Client: An aspartate on one helix of my target, the anti-sigma factor antagonist, meets the starting nanobody through both its side chain and its backbone.

The target is: MDLAISTTERKGGTVVTVGGEIDVYTAPLLRDALDQQITAGRVRLVVDLDAVDFLDSTGLGVLVGRLKLVRNQSGTLAIVCTKERILKVFRITGLDKVFTILDSVDEAVTVATEA

The starting nanobody is: QVQLVESGGGLVQAGGSLRLSCAASGRFPIISLMGWYRQAPGKQRELVAAISLVGKTKYGDFVKGRFTISRGNAKNTVYLQMNSLSVEDTAVYYCAARTGMTLFSELGNPDFYQYWGQGTQVTVSS

This is the structural model for those sequences.
């Protein structure tokens, strides 16, 4: 199971691009990547999930936990996703009403940096 | 809970203009989407216009450039400027809002919106 993570800075926000499957085996990699940014003081985060093929409850837990961490530091975490299969995971759990989820990185960076 | 309060409705002659306003108040997460729907007697509620946090808009086909949606600086207020009104525009106009997810494909689906105002009557006389 592969998880690809890359990070770029864009207009004052940090874009963490994720590809592959997020499950119990790979979720720690996502957690560590996000924690690295938060520990460095970068709390205006965009998590781009448009290349993610699978997301389970372990991966959602990582995202919820990091949302709480950045909010405690007056930051934001926005999600980019257009894949219906992944969006369904958010809808089933009710987290589609909690996370700011947008269909482009440009929109997500705007939201993350204007908060 | 988000509470939506519309204002600006009323009676206007055909060809005239109205500006509708909607203010959101209460305890809420970021309101990611605001919009206007309308319903005439005997018809289903239909999208008039929607606007996202970043200013992206979608209009119902019947609008044909006559209406403009905008969002206030604080992002909790939405406006609808209605020009060149006709009798066909007579309806109750509802403010709608959603937190969290914003999907362009769902902007015309009234079930996508979580919060609704009580509506304001717009009546266009010939």
């Amino acid at each position: 199971m592969d998880l690809a993570i890359s990070t770029t800075e864009r207009k004052g926000g940090t874009v963490v691009t994720v590809g592959g499957e997020i499950d119990v085996y790979t979720a720690p990699l996502l957690r560590d990547a996000l924690d690295q940014q938060i520990t460095a003081g970068r709390v205006r985060l965009v998590v781009d999930l448009d290349a993610v093929d699978f997301l389970d409850s372990t991966g959602l837990g990582v995202l919820v936990g990091r949302l709480k961490l950045v909010r405690n530091q007056s930051g934001t975490l926005a999600i980019v996703c257009t894949k219906e299969r992944i969006l369904k995971v958010f809808r089933i759990t009710g987290l589609d009403k909690v996370f700011t989820i947008l269909d482009s990185v440009d929109e997500a960076v705007t939201v993350a940096t204007e908060a | 809970q988000v509470q939506l309060v519309e204002s600006g409705g009323g009676l206007v002659q055909a060809g005239g203009s109205l500006r509708l306003s909607c203010a959101a108040s209460g305890r809420f997460p970021i309101i990611s989407l605001m919009g206007w729907y309308r319903q005439a007697p005997g018809k289903q509620r239909e999208l008039v216009a929607a606007i996202s946090l970043v200013g992206k808009t979608k209009y119902g086909d019947f609008v044909k450039g006559r209406f403009t949606i905008s969002r206030g600086n604080a992002k909790n207020t939405v406006y609808l400027q209605m020009n060149s009104l006709s009798v066909e525009d007579t309806a109750v106009y509802y403010c709608a809002a959603r937190t969290g997810m914003t999907l362009f494909s769902e902007l015309g689906n009234p079930d996508f919106y979580q919060y609704w105002g009580q509506g304001t009557q717009v009546t266009v006389s010939s």

What surrounds that aspartate?

Consultant: It is target Asp96, in a site made of helices and loops. All structures and effects here come from a predictive model, not from binding measurements. Numbering is sequential along each chain, with no antibody scheme.

In the binder's CDR3, Arg98 forms a salt bridge with that aspartate, while Thr99, Met101 and Thr102 hydrogen-bond to the target's backbone. In CDR2, Leu53, Val54 and Lys56 rest against the target stretch from Glu107 to Val111.

Client: Taking that as the parent sequence, what does p.Ser32Tyr + p.Val54Arg + p.Lys56Arg do?

Consultant: It is predicted to weaken binding. Binder Ser32, in CDR1, has no steady contact in the parent, but Val54 lies against target Glu107 and Thr110, and binder Lys56 pairs with that glutamate. The design cannot be placed reliably, so crowding by two arginines is only a possibility.

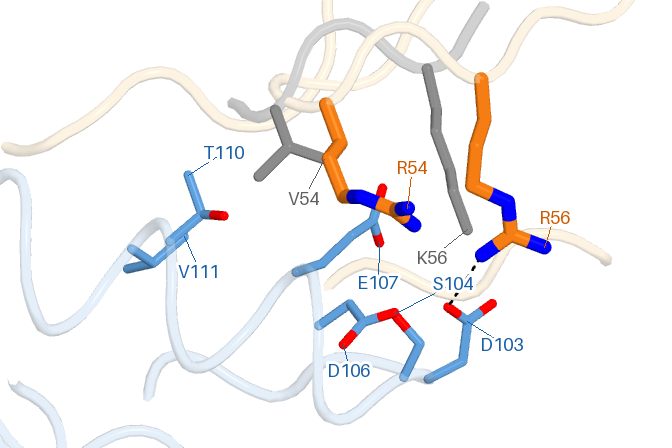
Replacements p.Val54Arg + p.Lys56Arg near target Glu107, Thr110 and Val111, with old side chains gray, new ones orange and target residues blue. These views use one predicted model apiece and draw its polar contacts as dashes; the discussion ignores those that don't recur across predictions.

Client: What about p.Lys56Tyr + p.Thr99Glu + p.Glu106Gln?

Consultant: Predicted affinity decreases, and the new contacts are uncertain. Tyrosine cannot keep the salt bridge to target Glu107. Binder Thr99 bonds to the backbone of target Lys97, and a glutamate there might be repelled by the neighboring aspartate. Binder Glu106 only grazes target Arg91 in the parent.

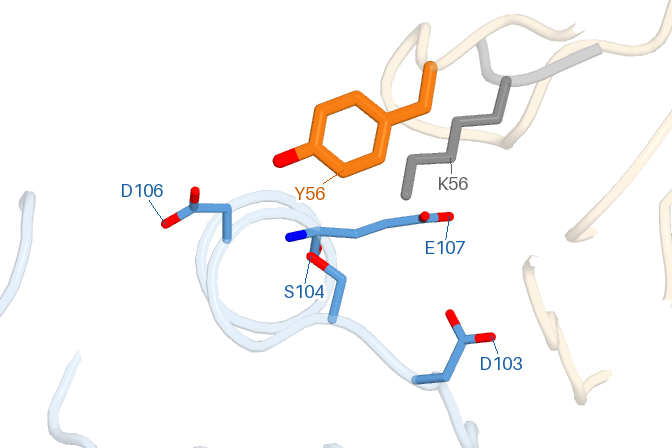
Replacement p.Lys56Tyr beside target Asp106 and Glu107.

Client: And p.Ile30Arg + p.Asn109Arg?

Consultant: This pair is predicted to strengthen binding, and the design becomes the parent sequence. In CDR1, Ile30 has no steady partner, whereas the longer arginine brushes target Thr76, Thr100 and Val111. Binder position 109, in CDR3, makes no lasting contact either way. Such light touches do not really explain the gain.

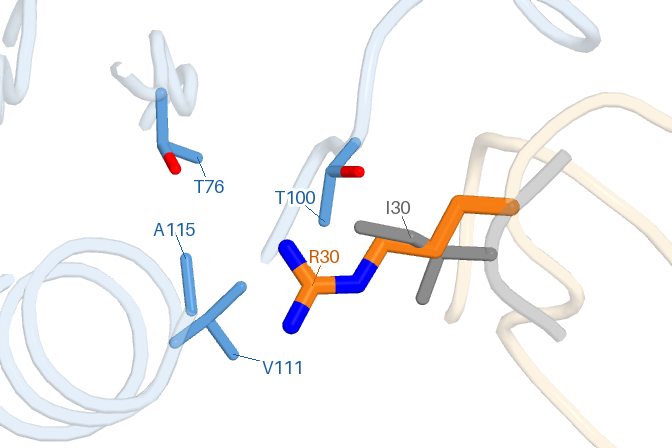
Replacement p.Ile30Arg with target Thr76, Thr100 and Val111.

Client: How does p.Leu53Ile + p.Met101Asp fare?

Consultant: Predicted affinity decreases sharply. Binder Leu53 rests on target Val111. Binder Met101 nestles against target Arg91, Asp96 and Ile101, with backbone bonds to Asp96 and Phe99. The design has no dependable bound structure, but trading a greasy side chain for a negative charge beside an aspartate is plausibly costly.

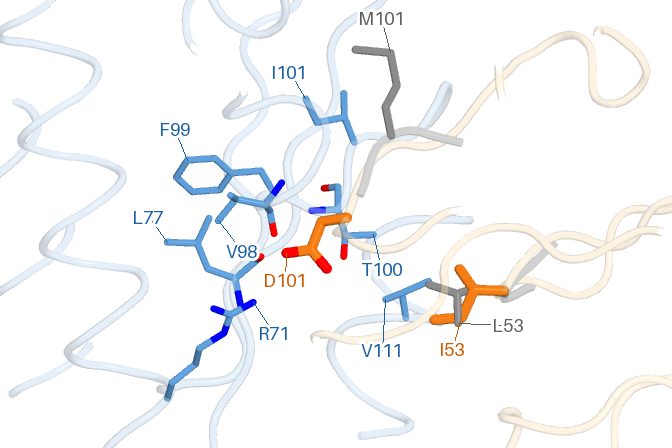
Replacements p.Leu53Ile + p.Met101Asp, laid onto the parent's pose, with target Phe99, Ile101 and Val111.

Client: What happens with p.Leu53Tyr + p.Thr99Phe?

Consultant: It is predicted to be very harmful. Aromatic rings replace the leucine on target Val111 and the threonine bonded to target Lys97. Either could be too bulky, and phenylalanine lacks a hydroxyl, but no trustworthy complex is available to settle the cause.

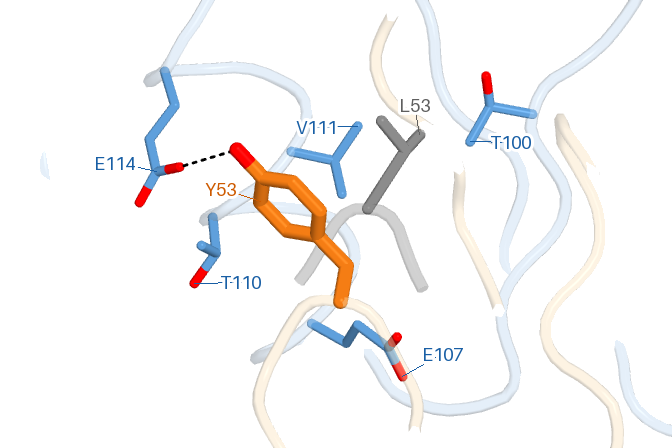
Replacement p.Leu53Tyr near target Thr110, Val111 and Glu114.

Client: And p.Met101Phe + p.Leu103Ala?

Consultant: This is predicted to weaken binding greatly. In the parent, binder Leu103 contacts target Leu87 and Leu102, which alanine would struggle to reach. Phenylalanine is hydrophobic but may fit less readily than the flexible methionine. Both ideas are inferences, since the design's placement is unresolved.

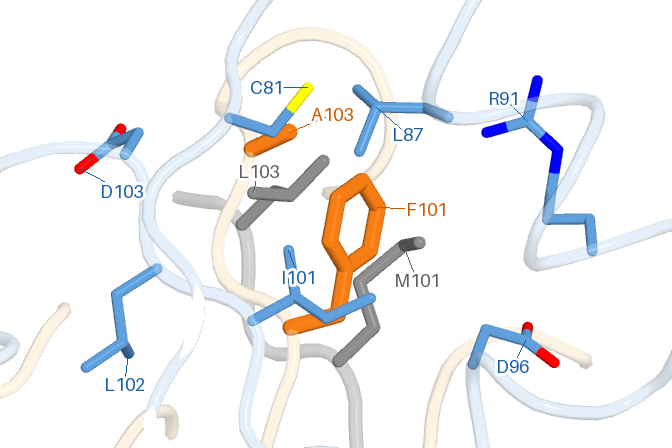
Replacements p.Met101Phe + p.Leu103Ala among target Leu87, Arg91, Asp96 and Leu102.

Client: What of p.Leu53Ile + p.Gly100Asp?

Consultant: Predicted affinity decreases steeply, leaving no clear binding mode. Binder Gly100 skims the target from Asp96 to Ile101, so there may be little room for a side chain, particularly an acidic one. The replacement facing target Val111 could also contribute.

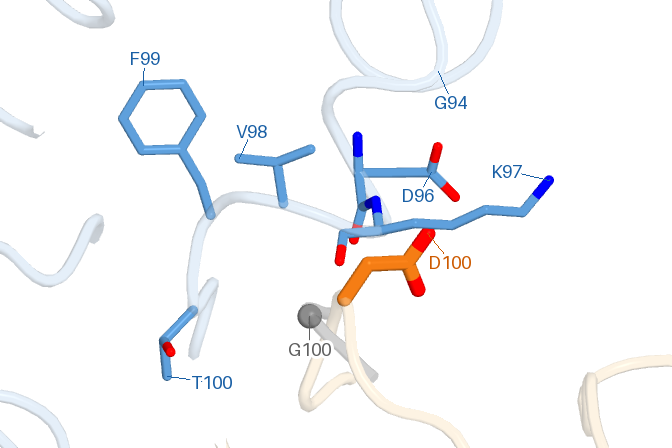
Replacement p.Gly100Asp, laid onto the parent's pose, along target Asp96 to Thr100.

Client: How about p.Phe28Asn + p.Leu53Ile + p.Thr102Ile?

Consultant: Together they are predicted to be helpful, and all three enter the parent sequence. Binder Ile102 keeps the backbone bond to target Ile101, while its packing shifts from target Leu102 to Thr100. Binder position 28 has no steady contact before or after, and Ile53 only grazes target Val111.

Binder Arg30 also nears the like-charged target Arg71, and binder Phe104 loses a backbone hydrogen bond to target Asp103, so the contacts leave the gain unexplained. Still, isoleucine at 53 appears tolerable, which points to the aspartates as the trouble in the earlier designs containing it.

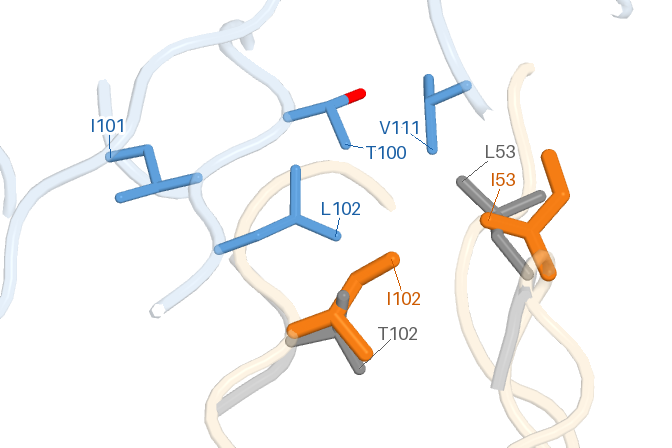
Replacements p.Leu53Ile + p.Thr102Ile with target Thr100, Ile101, Leu102 and Val111.

Client: What does p.Arg98Leu + p.Glu106Asp do?

Consultant: A large decrease in affinity is predicted. The parent has salt bridges from binder Arg98 to target Asp96 and from binder Glu106 to target Arg91. Leucine cannot form the first, and the shorter aspartate may miss the second, though the new geometry is uncertain.

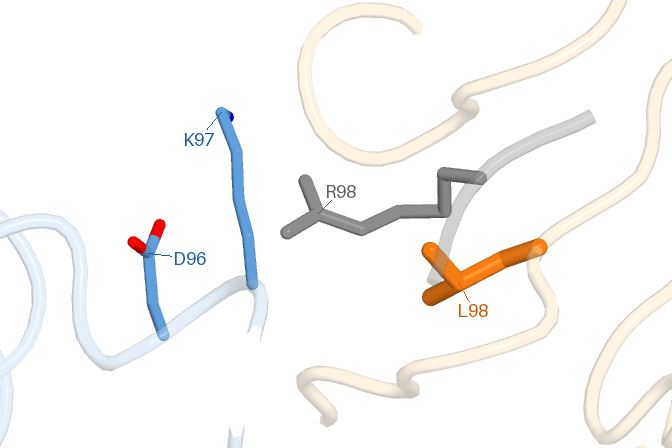
Replacement p.Arg98Leu beside target Asp96 and Lys97.

Client: And p.Val54Leu + p.Leu103Arg?

Consultant: That design is predicted to weaken binding. Binder Leu54 adds target Leu102, Thr110 and Val111 to valine's contact with Glu107. Binder Arg103 trades leucine's packing for a hydrogen bond to the backbone of target Cys81 and a salt bridge with target Asp103.

However, it sits near the positive target Arg91, whose bridge to binder Glu106 disappears, and binder Lys56 stops packing against target Glu107. Repulsion and these losses may outweigh the added contacts.

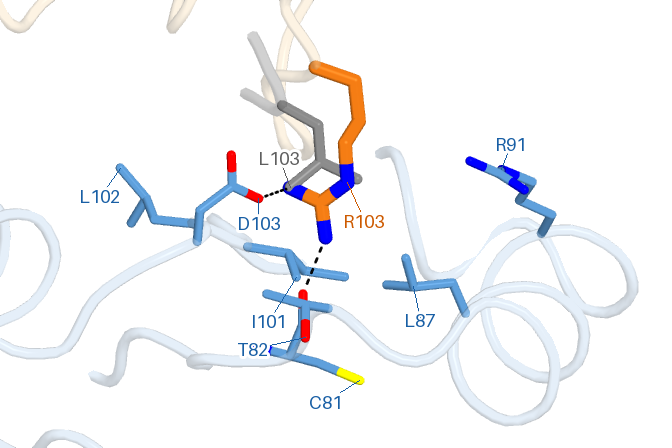
Replacement p.Leu103Arg among target Cys81, Leu87, Arg91 and Asp103.

Client: What about p.Arg98His + p.Thr99Lys?

Consultant: It is predicted to be strongly harmful, with no reliable docking arrangement. Binder Arg98 holds both the side chain and backbone of target Asp96, which a shorter, mostly neutral histidine is unlikely to match. The new lysine may also be repelled by target Lys97, the threonine's partner.

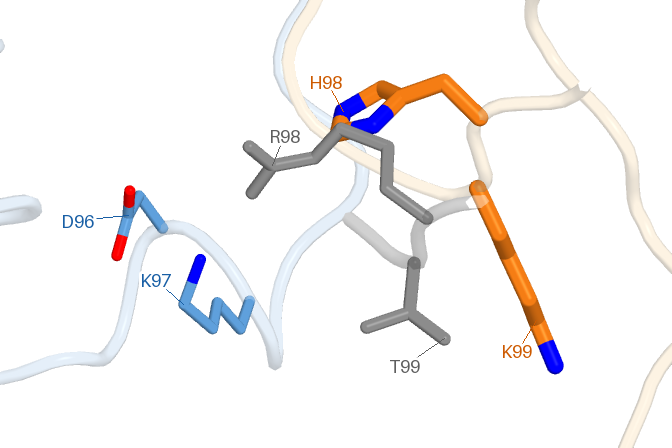
Replacements p.Arg98His + p.Thr99Lys with target Asp96 and Lys97.

Client: How does p.Arg30Pro + p.Ile102Gly fare?

Consultant: Predicted affinity increases, making this the parent sequence. Binder Pro30 lightly touches target Arg71 and Thr100, without arginine's like charge. Binder Gly102 gives up packing against target Thr100 but keeps the backbone bond to Ile101.

Binder Pro29, Met101 and Leu103 gain contacts with target Val98, Leu87 and Ile101 respectively, although binder Lys56 loses its packing on target Glu107. Charge relief, a closer-fitting CDR3 or both could be responsible.

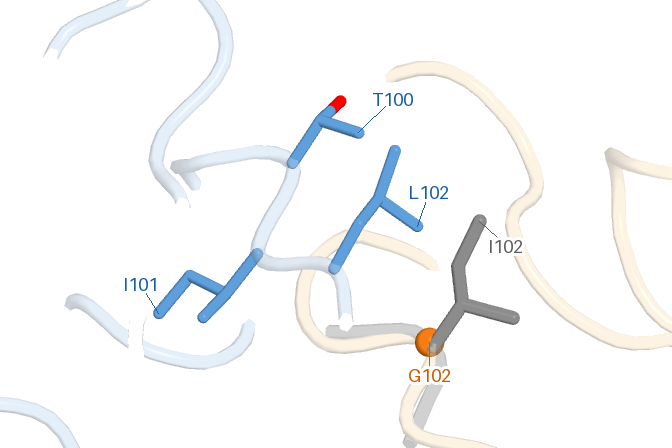
Replacement p.Ile102Gly beside target Thr100, Ile101 and Leu102.

Client: And p.Leu103Asn + p.Glu106Tyr?

Consultant: The pair is predicted to strengthen binding and joins the parent sequence. Binder Asn103 loses leucine's packing on target Leu87 and Leu102 but stays against Ile101, bonding backbone to backbone with it. It also hydrogen-bonds to target Asp103 and the Cys81 backbone.

Binder Tyr106 exchanges a salt bridge for hydrogen bonds to target Glu84 and Arg91, and binder Val54 gains target Leu102. Asparagine may succeed by reaching the same polar partners as arginine without the charge, but neither replacement is tested alone.

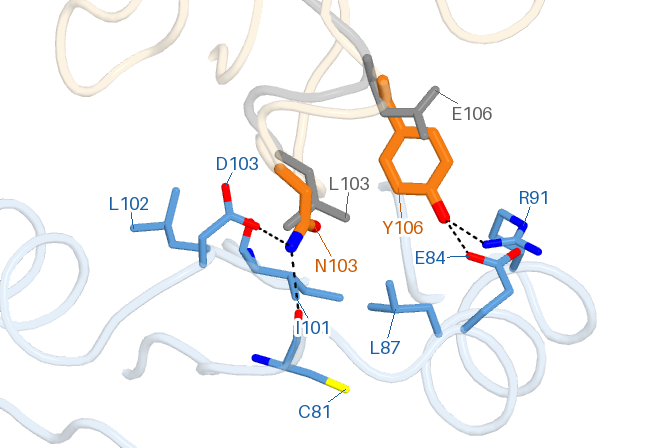
Replacements p.Leu103Asn + p.Glu106Tyr among target Cys81, Glu84, Arg91, Ile101 and Asp103.

Client: What happens with p.Arg98Lys + p.Thr99Gly?

Consultant: Predicted affinity decreases greatly. Lysine keeps the charge but may not reproduce arginine's double hold on target Asp96, while glycine could loosen the loop beside target Lys97. With no credible bound structure, the cause stays open.

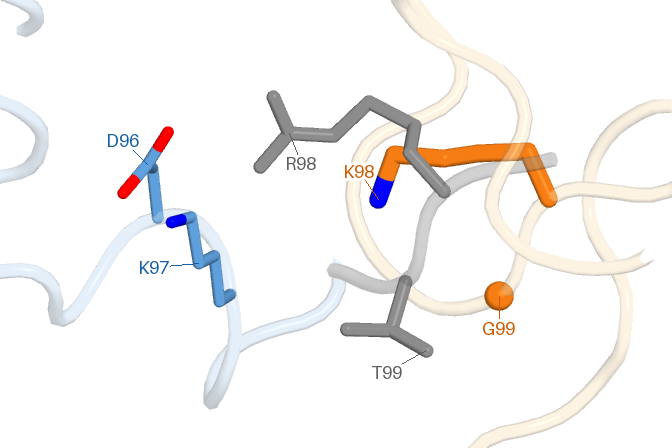
Replacements p.Arg98Lys + p.Thr99Gly near target Asp96 and Lys97.

Client: What of p.Gly100Arg + p.Tyr106Lys?

Consultant: It is predicted to weaken binding severely. In the parent, binder Gly100 bonds backbone to backbone with target Ile101, an approach arginine may obstruct. Lysine would put a positive charge where tyrosine bonds to target Glu84 and Arg91. The new contacts cannot be assigned reliably.

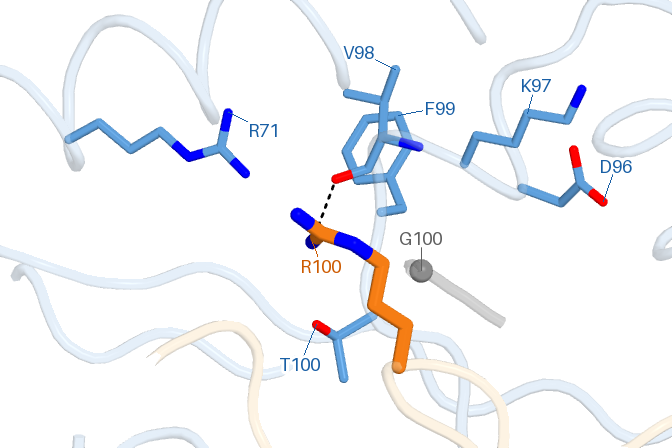
Replacement p.Gly100Arg with target Arg71 and Asp96 to Thr100.

Client: Which design comes out best overall?

Consultant: The one carrying p.Phe28Asn + p.Ile30Pro + p.Leu53Ile + p.Thr102Gly + p.Leu103Asn + p.Glu106Tyr + p.Asn109Arg. Its predicted affinity is far above the start's, and its interface is modelled with confidence.

Its sequence is: QVQLVESGGGLVQAGGSLRLSCAASGRNPPISLMGWYRQAPGKQRELVAAISIVGKTKYGDFVKGRFTISRGNAKNTVYLQMNSLSVEDTAVYYCAARTGMGNFSYLGRPDFYQYWGQGTQVTVSS

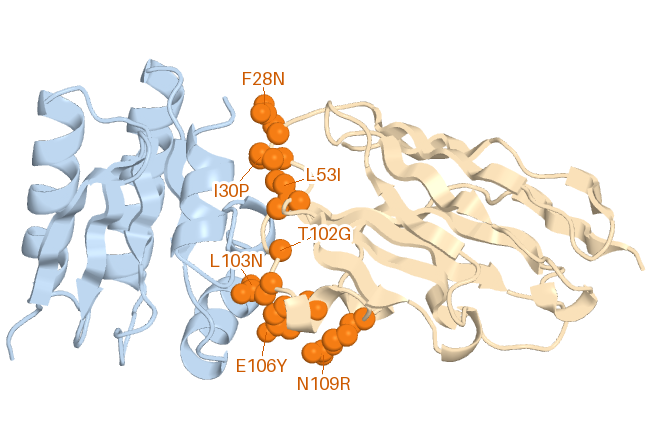
The whole complex, with the target pale blue, the binder pale orange and side chains that differ from the start as orange spheres.

Client: So what does this target want from a binder?

Consultant: The predictions favor a CDR3 that hydrogen-bonds along the target backbone from Asp96 to Ile101. On the binder, that means Arg98 for the aspartate, a small polar Thr99, and a flexible hydrophobic Met101 between two glycines, though position 102 also accepts threonine or isoleucine. Beyond them, the neutral hydrogen-bonding pair Asn103 and Tyr106 suits the mixed charges of target Glu84, Arg91 and Asp103.

In support, they favor aliphatic binder residues at 53 and 54 against target Val111 and Leu102, and binder Lys56 and framework Lys75 opposite target Glu107 and Glu114.

Because the replacements come in groups, the warnings are inferences. The predictions argue against replacing binder Arg98 or Thr99, putting charge at binder positions 100 or 101, and bringing positive side chains close to target Arg91.